Shaping a minibinder for a helix-turn-helix transcriptional regulator

The starting design is a helical minibinder of 78 residues that lays its first helix across a helix-turn-helix transcriptional regulator from Alphaproteobacteria. All structures and binding effects here come from computation, not measurement.

Target sequence: MVSFQSDPAHVDRAFFALSNATRRGMTEMLLREGEKPMRELARPFGISLPGAMKHIGVLQEAGIVSCRRQGRENLCSVDAGALQTAAGWFEFHARFWSVSFERLGKVLAEKKKK

Starting binder: QISEKLLLVIANAMIYLALRAFAEGDLEEAKKFIKEAYAFFKRNGLEPPEKLERLMEVLSNEESSDEEIEEGFKELAQ

Modelled complex:
């Protein structure tokens, strides 16, 4: 039996959070430029503030982004510890997918021969 | 560095999405994620893994066969 250090639902949220190009871009921006007001995350991607809030909410659910209130602003940043934990989970899940990739590769090769 | 490791999480997510798309038979989507991952490494000054570099060379070569492309994805998955 394979042992996990964290909740499988957390791993699913991490994959979902980073499956979207806008959310990847937001995370990348926060990593390179540091903490930013939530509204500044919307502008470069051409989305509304409510739209940005939904994306940021997904990143928060996955533990990748944290936001804190400072005056009238919500300041967002990457949670380094949580993101490193997610990295370990991506690597762990790749082992299960490697077996699946081997089986799929054989199926695809057999179909092409037919 | 901490920043480099965190950027690699994003890059690795794109590689896994490419491999998942490949496993599901969506080769075009898989190629898109590979190209996106490669661009991500380059714009952030990160060194792409050798296996990703090789797959990009195969994808960029108009003479590459479907088998060469599929082998590149399988190698990347290892």
């Amino acid at each position: 039996m394979v042992s996990f250090q964290s909740d499988p639902a957390h791993v699913d949220r991490a994959f979902f959070a980073l499956s979207n190009a806008t959310r990847r871009g937001m995370t990348e921006m926060l990593l390179r430029e540091g903490e930013k007001p939530m509204r500044e995350l919307a502008r470069p991607f051409g989305i509304s503030l409510p739209g940005a809030m939904k994306h940021i909410g997904v990143l928060q659910e996955a533990g990748i982004v944290s936001c804190r209130r400072q005056g009238r602003e919500n300041l967002c940043s990457v949670d380094a510890g949580a993101l490193q934990t997610a990295a370990g989970w991506f690597e762990f899940h790749a082992r299960f997918w490697s077996v699946s990739f081997e089986r799929l590769g054989k199926v695809l090769a057999e179909k092409k021969k037919k | 560095q901490i920043s480099e490791k965190l950027l690699l999480v994003i890059a690795n997510a794109m590689i896994y999405l490419a491999l998942r798309a490949f496993a599901e038979g969506d080769l075009e989507e898989a190629k898109k994620f590979i190209k996106e991952a490669y661009a991500f490494f380059k714009r952030n000054g990160l060194e792409p893994p050798e296996k990703l570099e090789r797959l990009m060379e195969v994808l960029s070569n108009e003479e590459s066969s479907d088998e060469e492309i599929e082998e590149g994805f399988k190698e990347l998955a290892q």

The binder's first helix covers a largely hydrophobic surface, including target Leu31, Leu83, Phe90 and Phe101. Its second forms salt bridges with target Arg24 and Glu28, and its fourth reaches target Ser98. Each trial makes replacements in the best binder so far, the incumbent.

Might Arg20 to Lys with Phe40 to Met be expected to bind more poorly? Arg20 grazes target Phe101, and Phe40 rests against target Glu28. Yes, poorer binding is expected. No reliable bound arrangement emerges, so contacts cannot explain the loss.

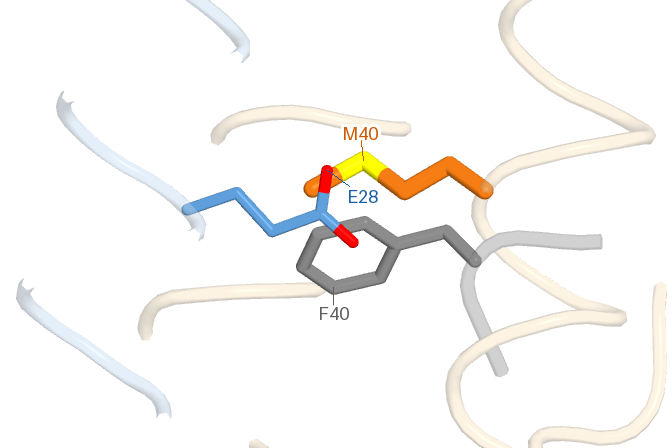
Phe40 to Met beside target Glu28, with the old side chain gray, the new one orange and the target's residues blue. Only one of the repeated predictions is pictured each time, with dashes for its possible hydrogen bonds; a bond that most other predictions lack is treated as absent in the text.

Does Ala23 to His with Glu36 to Asp improve binding? Ala23 touches target Phe101 and Leu104, while Glu36 pairs with target Arg24. Yes, an improvement is predicted, and this becomes the incumbent. His23 meets target Trp97 and Phe101, Asp36 keeps the salt bridge, and binder Leu17 and Phe33 gain contacts. A ring may suit those aromatic neighbours, though either replacement could be responsible.

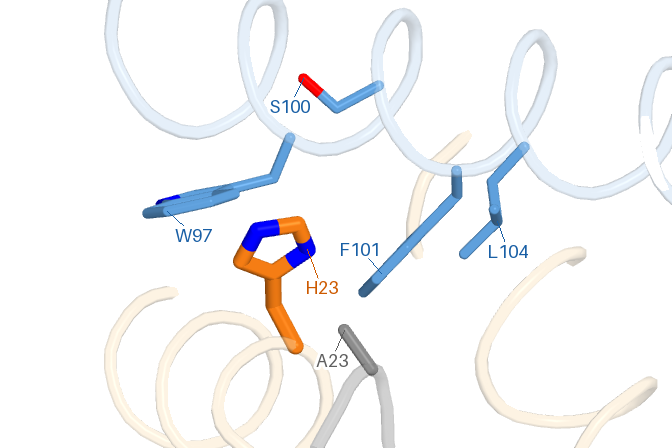
Ala23 to His among target Trp97, Ser100, Phe101 and Leu104.

How do His23 to Asp and Phe33 to Glu affect recognition? His23 lies against target Trp97 and Phe101, and Phe33 against target Ser19. Predicted recognition suffers greatly. Asp23 finds no lasting partner, and Glu33 pairs with target Arg24 while binder Asp36 loses that bridge. Carboxylates are probably poor substitutes for rings here, since burying them costs hydration.

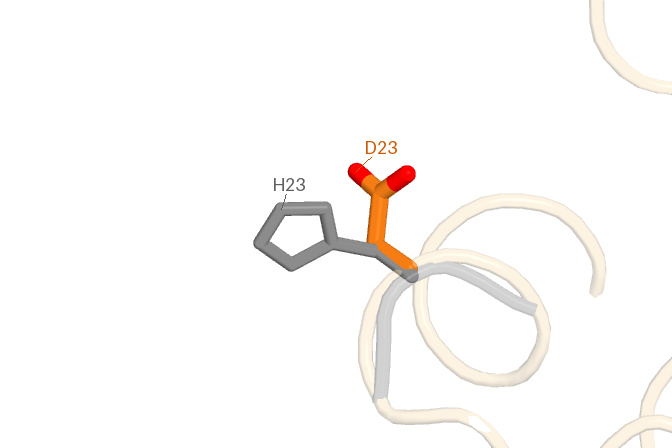
His23 to Asp, with the old binder overlaid on the new pose.

In what direction, if any, would Met14 to Thr and Lys74 to Ile move binding? Met14 touches target Arg24, and Lys74 has no stable contact. Upward, by prediction, and both are carried forward. Thr14 stays against Arg24, Ile74 settles onto target Phe101, Leu104 and Gly105, and binder Glu71 pairs with target Lys112. A hydrophobic anchor for the fourth helix is a plausible reason, although its contribution is not isolated.

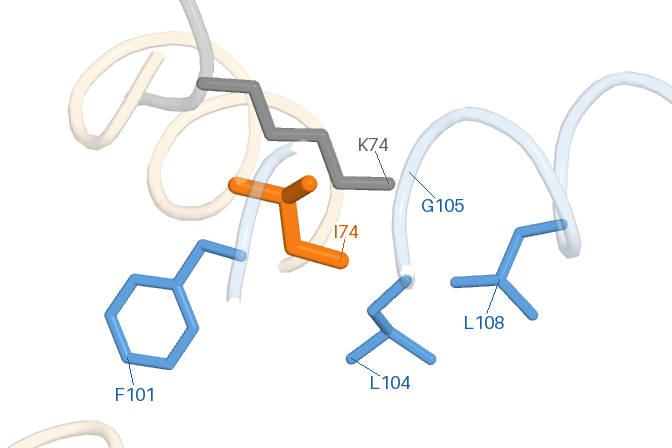
Lys74 to Ile beside target Phe101, Leu104, Gly105 and Leu108.

Up, down or flat: where does binding go with Lys5 to Thr and Leu17 to Met? Lys5 brushes target Gln84, and Leu17 sits on target Phe15 and Ser19. Sharply down, in the prediction. Thr5 loses touch, while Met17 keeps both partners and adds target Leu18. These contacts do not explain so large a drop.

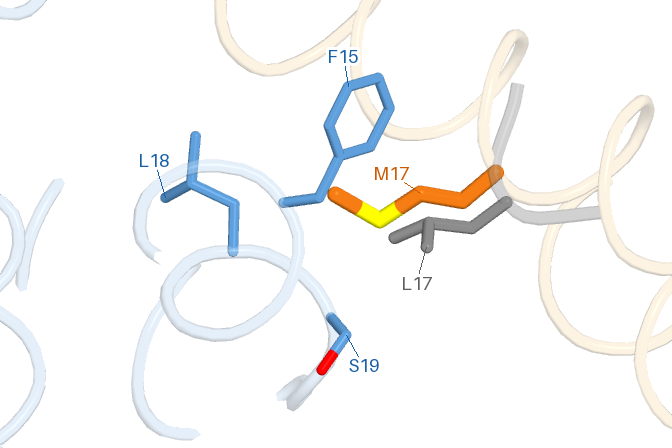
Leu17 to Met beside target Phe15, Leu18 and Ser19.

Might Ala13 to Lys with His23 to Leu weaken binding? Ala13 faces target Phe90, and His23 touches target Phe101. Yes, much poorer binding is expected. The binder finds no convincing placement. Forcing a long, charged lysine into a hydrophobic seam could be the cause, though Leu23 may contribute.

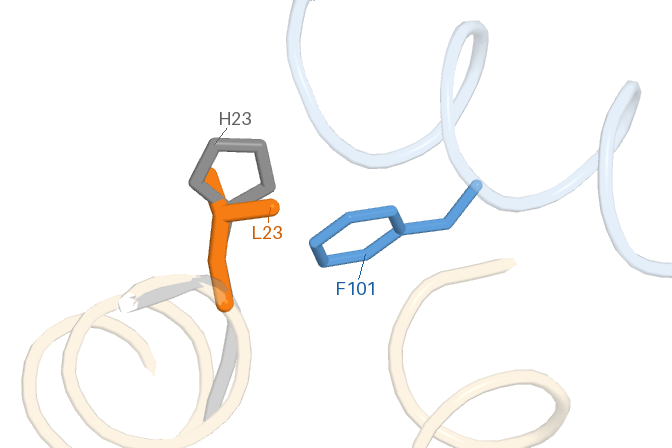
His23 to Leu near target Phe101, with the variant overlaid on the earlier pose.

Is Thr14 to Gln with His23 to Trp an improvement? The old residues touch target Arg24 and Phe101, respectively. No, a regression is predicted. Yet Gln14 adds a hydrogen bond to Arg24, and Trp23 spreads over target Trp97, Ser100, Phe101 and Leu104. The larger side chains may carry costs that their contacts do not reveal.

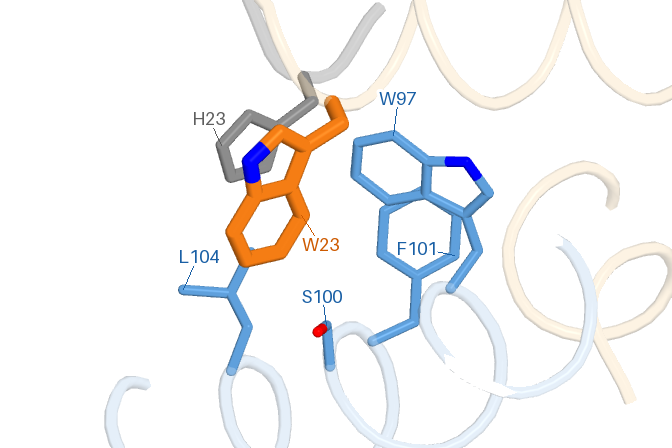
His23 to Trp among target Trp97, Ser100, Phe101 and Leu104.

What happens to recognition with Arg43 to Glu and Ala77 to Arg? Arg43 forms a salt bridge with target Glu28, while Ala77 touches target Phe101 and makes a backbone hydrogen bond to target Ser98. Modelled recognition suffers badly, and no dependable complex forms. Repulsion between Glu43 and target Glu28, crowding by Arg77, or both could account for it.

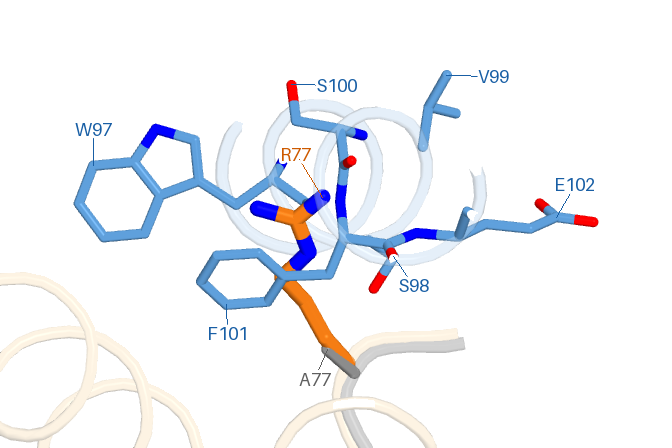
Ala77 to Arg near target Trp97, Ser98 and Phe101, with the variant overlaid on the earlier pose.

Which way, if any, would Val9 to Ser and Phe40 to Tyr move binding? Val9 nestles against target Leu83 and Ala87, and Phe40 against target Glu28. Steeply downward, as computed. Ser9 only skims its neighbours, and Tyr40 stays on Glu28 while binder Arg43 stops packing there. Lost hydrophobic cover at position 9 is a likely factor, though the tyrosine may share the blame.

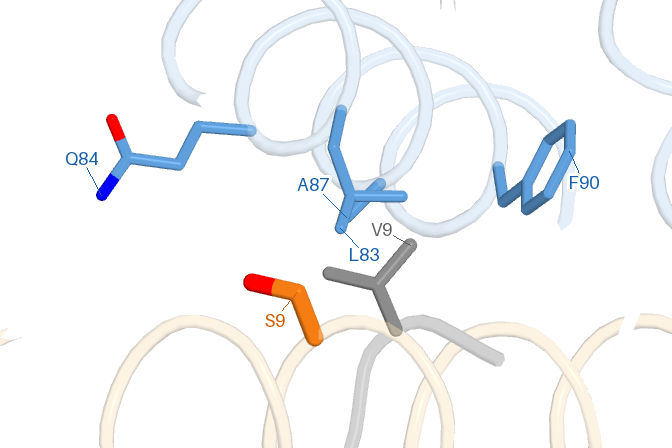
Val9 to Ser beside target Leu83, Gln84, Ala87 and Phe90.

Is binding up, down or flat after Lys5 to Leu and Ala77 to Thr? Lys5 grazes target Gln84, and Ala77 engages target Ser98 and Phe101. Down, the prediction says. Leu5 makes only glancing contact with target Leu104, Thr77 holds neither former partner, and binder Leu6 loses target Gln84. Together with the arginine result, this hints that position 77 needs to stay small.

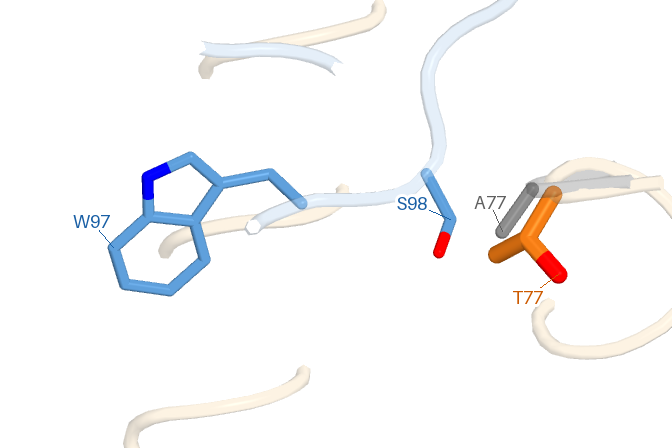
Ala77 to Thr near target Trp97 and Ser98, with the old binder overlaid on the new pose.

Should we expect poorer binding from Leu7 to Trp with Ile74 to Met? Leu7 touches target Glu28 and Leu31, and Ile74 covers target Phe101, Leu104 and Gly105. Yes, far poorer binding is expected. Trp7 adds target Arg32, but Met74 merely brushes Gly105, and the bridge from binder Glu71 to target Lys112 disappears. The fourth helix seems to lose its anchor, and the bulky tryptophan may also disturb the first.

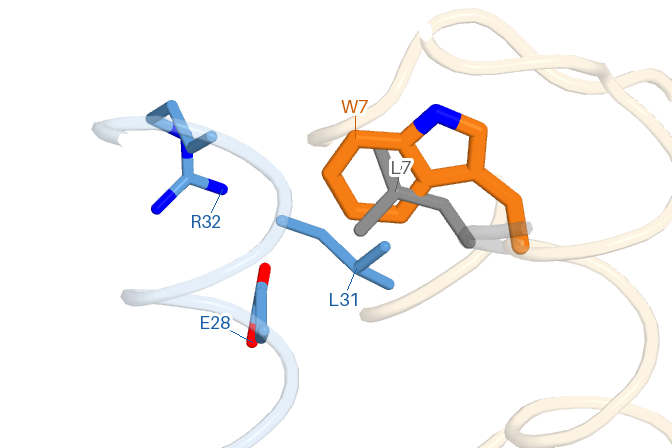
Leu7 to Trp beside target Glu28, Leu31 and Arg32.

Does Ile2 to Arg with Phe33 to Tyr represent an improvement? Ile2 has no regular partner, and Phe33 lies on target Ser19 and Arg24. Yes, predicted binding improves, making this the incumbent. Arg2 just reaches target Ala80, while Tyr33 keeps the ring's contacts and hydrogen bonds to the backbone of target Ser19. Adding a bond without sacrificing packing plausibly helps, though Arg2 may matter too.

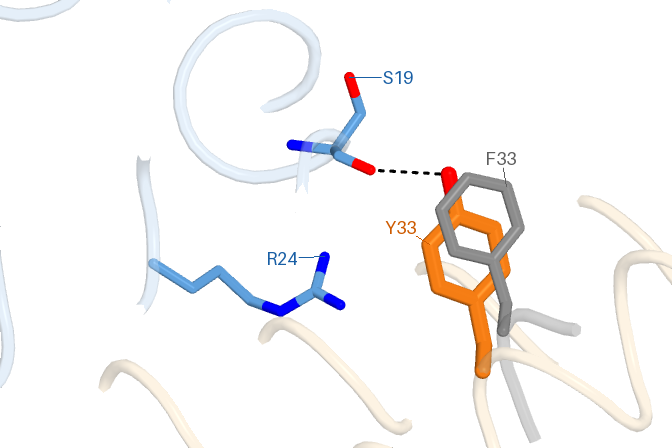
Phe33 to Tyr beside target Ser19 and Arg24.

How does recognition respond to Glu4 to Arg and Tyr16 to Phe? Glu4 makes no lasting contact, and Tyr16 rests on target Phe90, Glu91 and Ala94. Computed recognition looks essentially the same, so the incumbent stays. Arg4 remains free, and Phe16 keeps those partners and adds target Trp97, while binder Ala77 loses its hydrogen bond. The ring at position 16 appears to matter more than its hydroxyl.

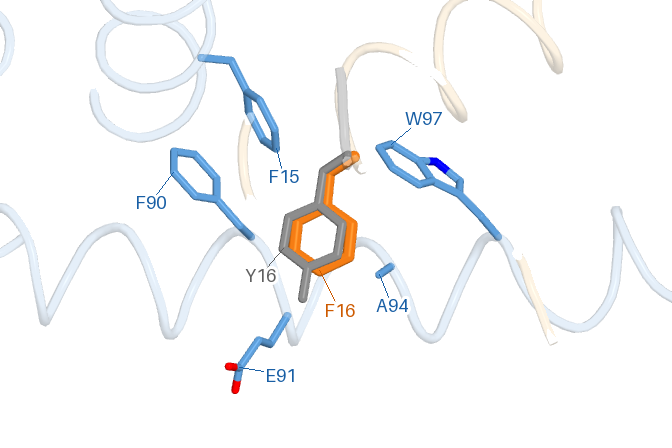
Tyr16 to Phe among target Phe90, Glu91, Ala94 and Trp97.

In what direction, if any, do Arg20 to Gly and Glu53 to Lys shift binding? Arg20 leans on target Phe15 and Trp97, while Glu53, in the third helix, has no target partner. Predicted binding stays put, as does the incumbent. Gly20 scarcely reaches Trp97 and Lys53 engages nothing, suggesting that the arginine's packing is dispensable.

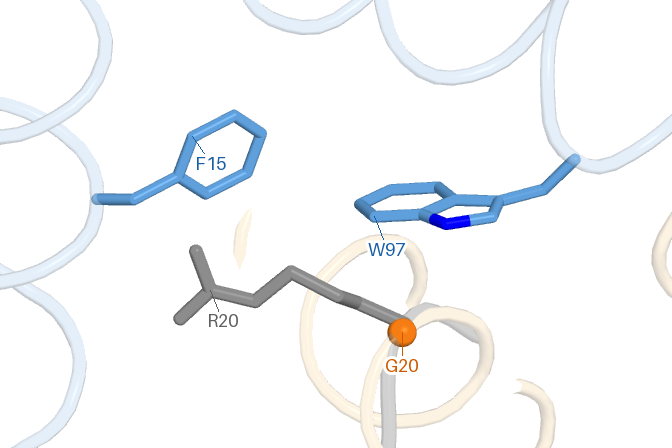
Arg20 to Gly beside target Phe15 and Trp97.

Up, down or flat: what follows from Val9 to Leu with Tyr16 to Phe? Val9 touches target Leu83 and Ala87, and Tyr16 touches target Phe90, Glu91 and Ala94. Modelled binding goes down. Both keep their partners, and Leu9 adds target Gln84. Since Phe16 is tolerated in another pairing, suspicion falls on leucine, which may fit less well than the compact valine.

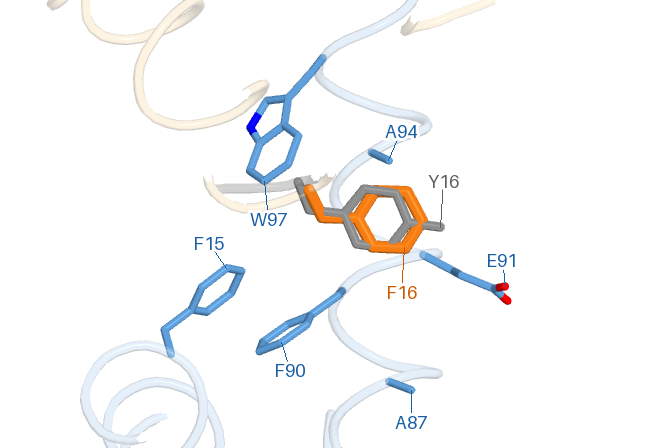
Tyr16 to Phe among target Ala87, Phe90, Glu91 and Ala94.

Might Leu17 to Phe with Tyr33 to Ser bind more poorly? Leu17 contacts target Phe15 and Ser19, and Tyr33 holds target Ser19 and Arg24. Yes, much weaker binding is predicted. Phe17 adds target Leu18, but Ser33 falls out of contact, and the binder loses Asp36's salt bridge and Ala77's hydrogen bond. Removing the tyrosine probably loosens the cluster around target Arg24, and Phe17 may also fit badly.

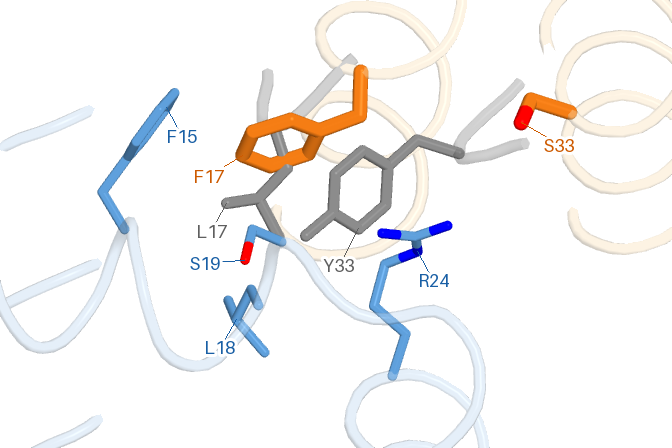
Leu17 to Phe and Tyr33 to Ser beside target Phe15, Leu18, Ser19 and Arg24.

Would Ala13 to Phe with Glu70 to Trp be an improvement? Ala13 sits against target Phe90, and Glu70 skims target Leu108. No, the computed result is a regression. Phe13 adds target Phe15 and Leu18, while Trp70 finds no stable contact. As with lysine, extra bulk at position 13 may keep the helix from seating comfortably.

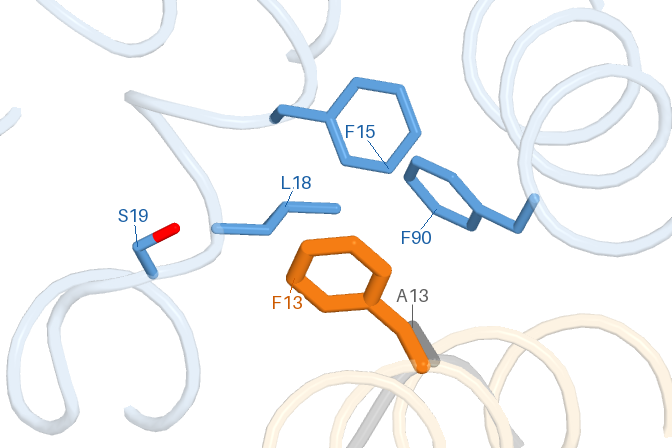
Ala13 to Phe among target Phe15, Leu18, Ser19 and Phe90.

What do Arg2 to Ile and Arg43 to Ile do to recognition? Arg2 lightly touches target Ala80, and Arg43 pairs with target Glu28. Predicted recognition suffers severely, leaving no trustworthy bound structure. Earlier incumbents dock with Ile2, so the missing salt bridge is the likelier cause.

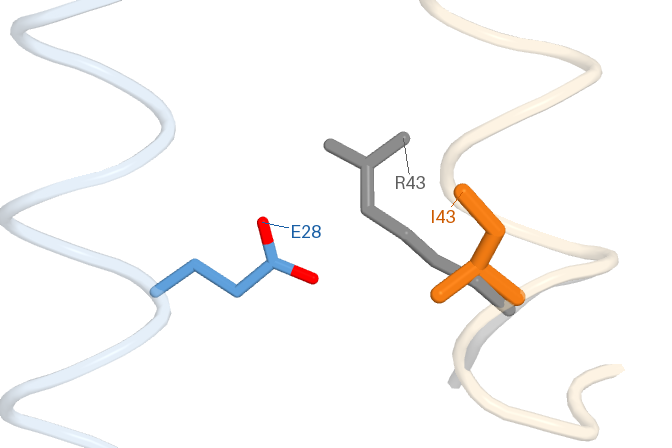
Arg43 to Ile near target Glu28, with the variant overlaid on the earlier pose.

The best design overall carries Ile2 to Arg, Met14 to Thr, Ala23 to His, Phe33 to Tyr, Glu36 to Asp and Lys74 to Ile. It is predicted to bind far better than the start, with a confidently modelled interface.

Final binder: QRSEKLLLVIANATIYLALRAFHEGDLEEAKKYIKDAYAFFKRNGLEPPEKLERLMEVLSNEESSDEEIEEGFIELAQ

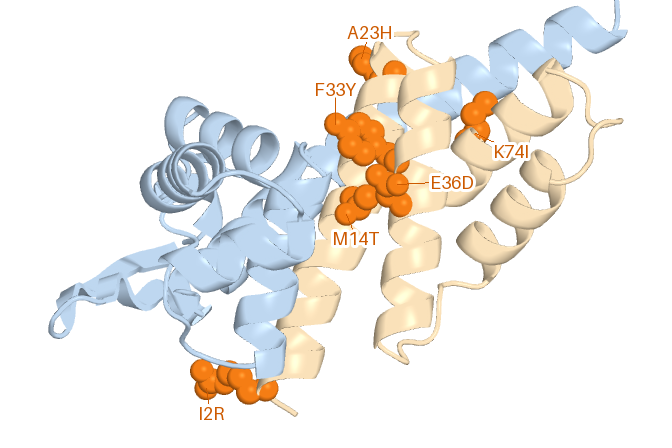
The final complex, with the target pale blue, the binder pale orange and side chains that differ from the start as orange spheres.

Because replacements come in pairs, preferences at single positions remain inferences. The predictions favor a closely fitting, mostly hydrophobic first helix. Binder Leu6, Leu7, Val9 and Ile10 cover the surface around target Leu31 and Leu83, a small Ala13 and an aromatic residue 16 face target Phe90, and Leu17 meets target Phe15. Moderate size seems to suit binder Thr14 and His23.

On the second helix, they favor Tyr33 against target Ser19, an acidic residue 36 for target Arg24, and Phe40 with a positive Arg43 at target Glu28. On the fourth, they favor branched, hydrophobic Ile74 and small Ala77 beside target Phe101. They disfavor charge at binder positions 13 and 23, losing the ring at 33 or the arginine at 43, and enlarging side chains merely to touch more of the target.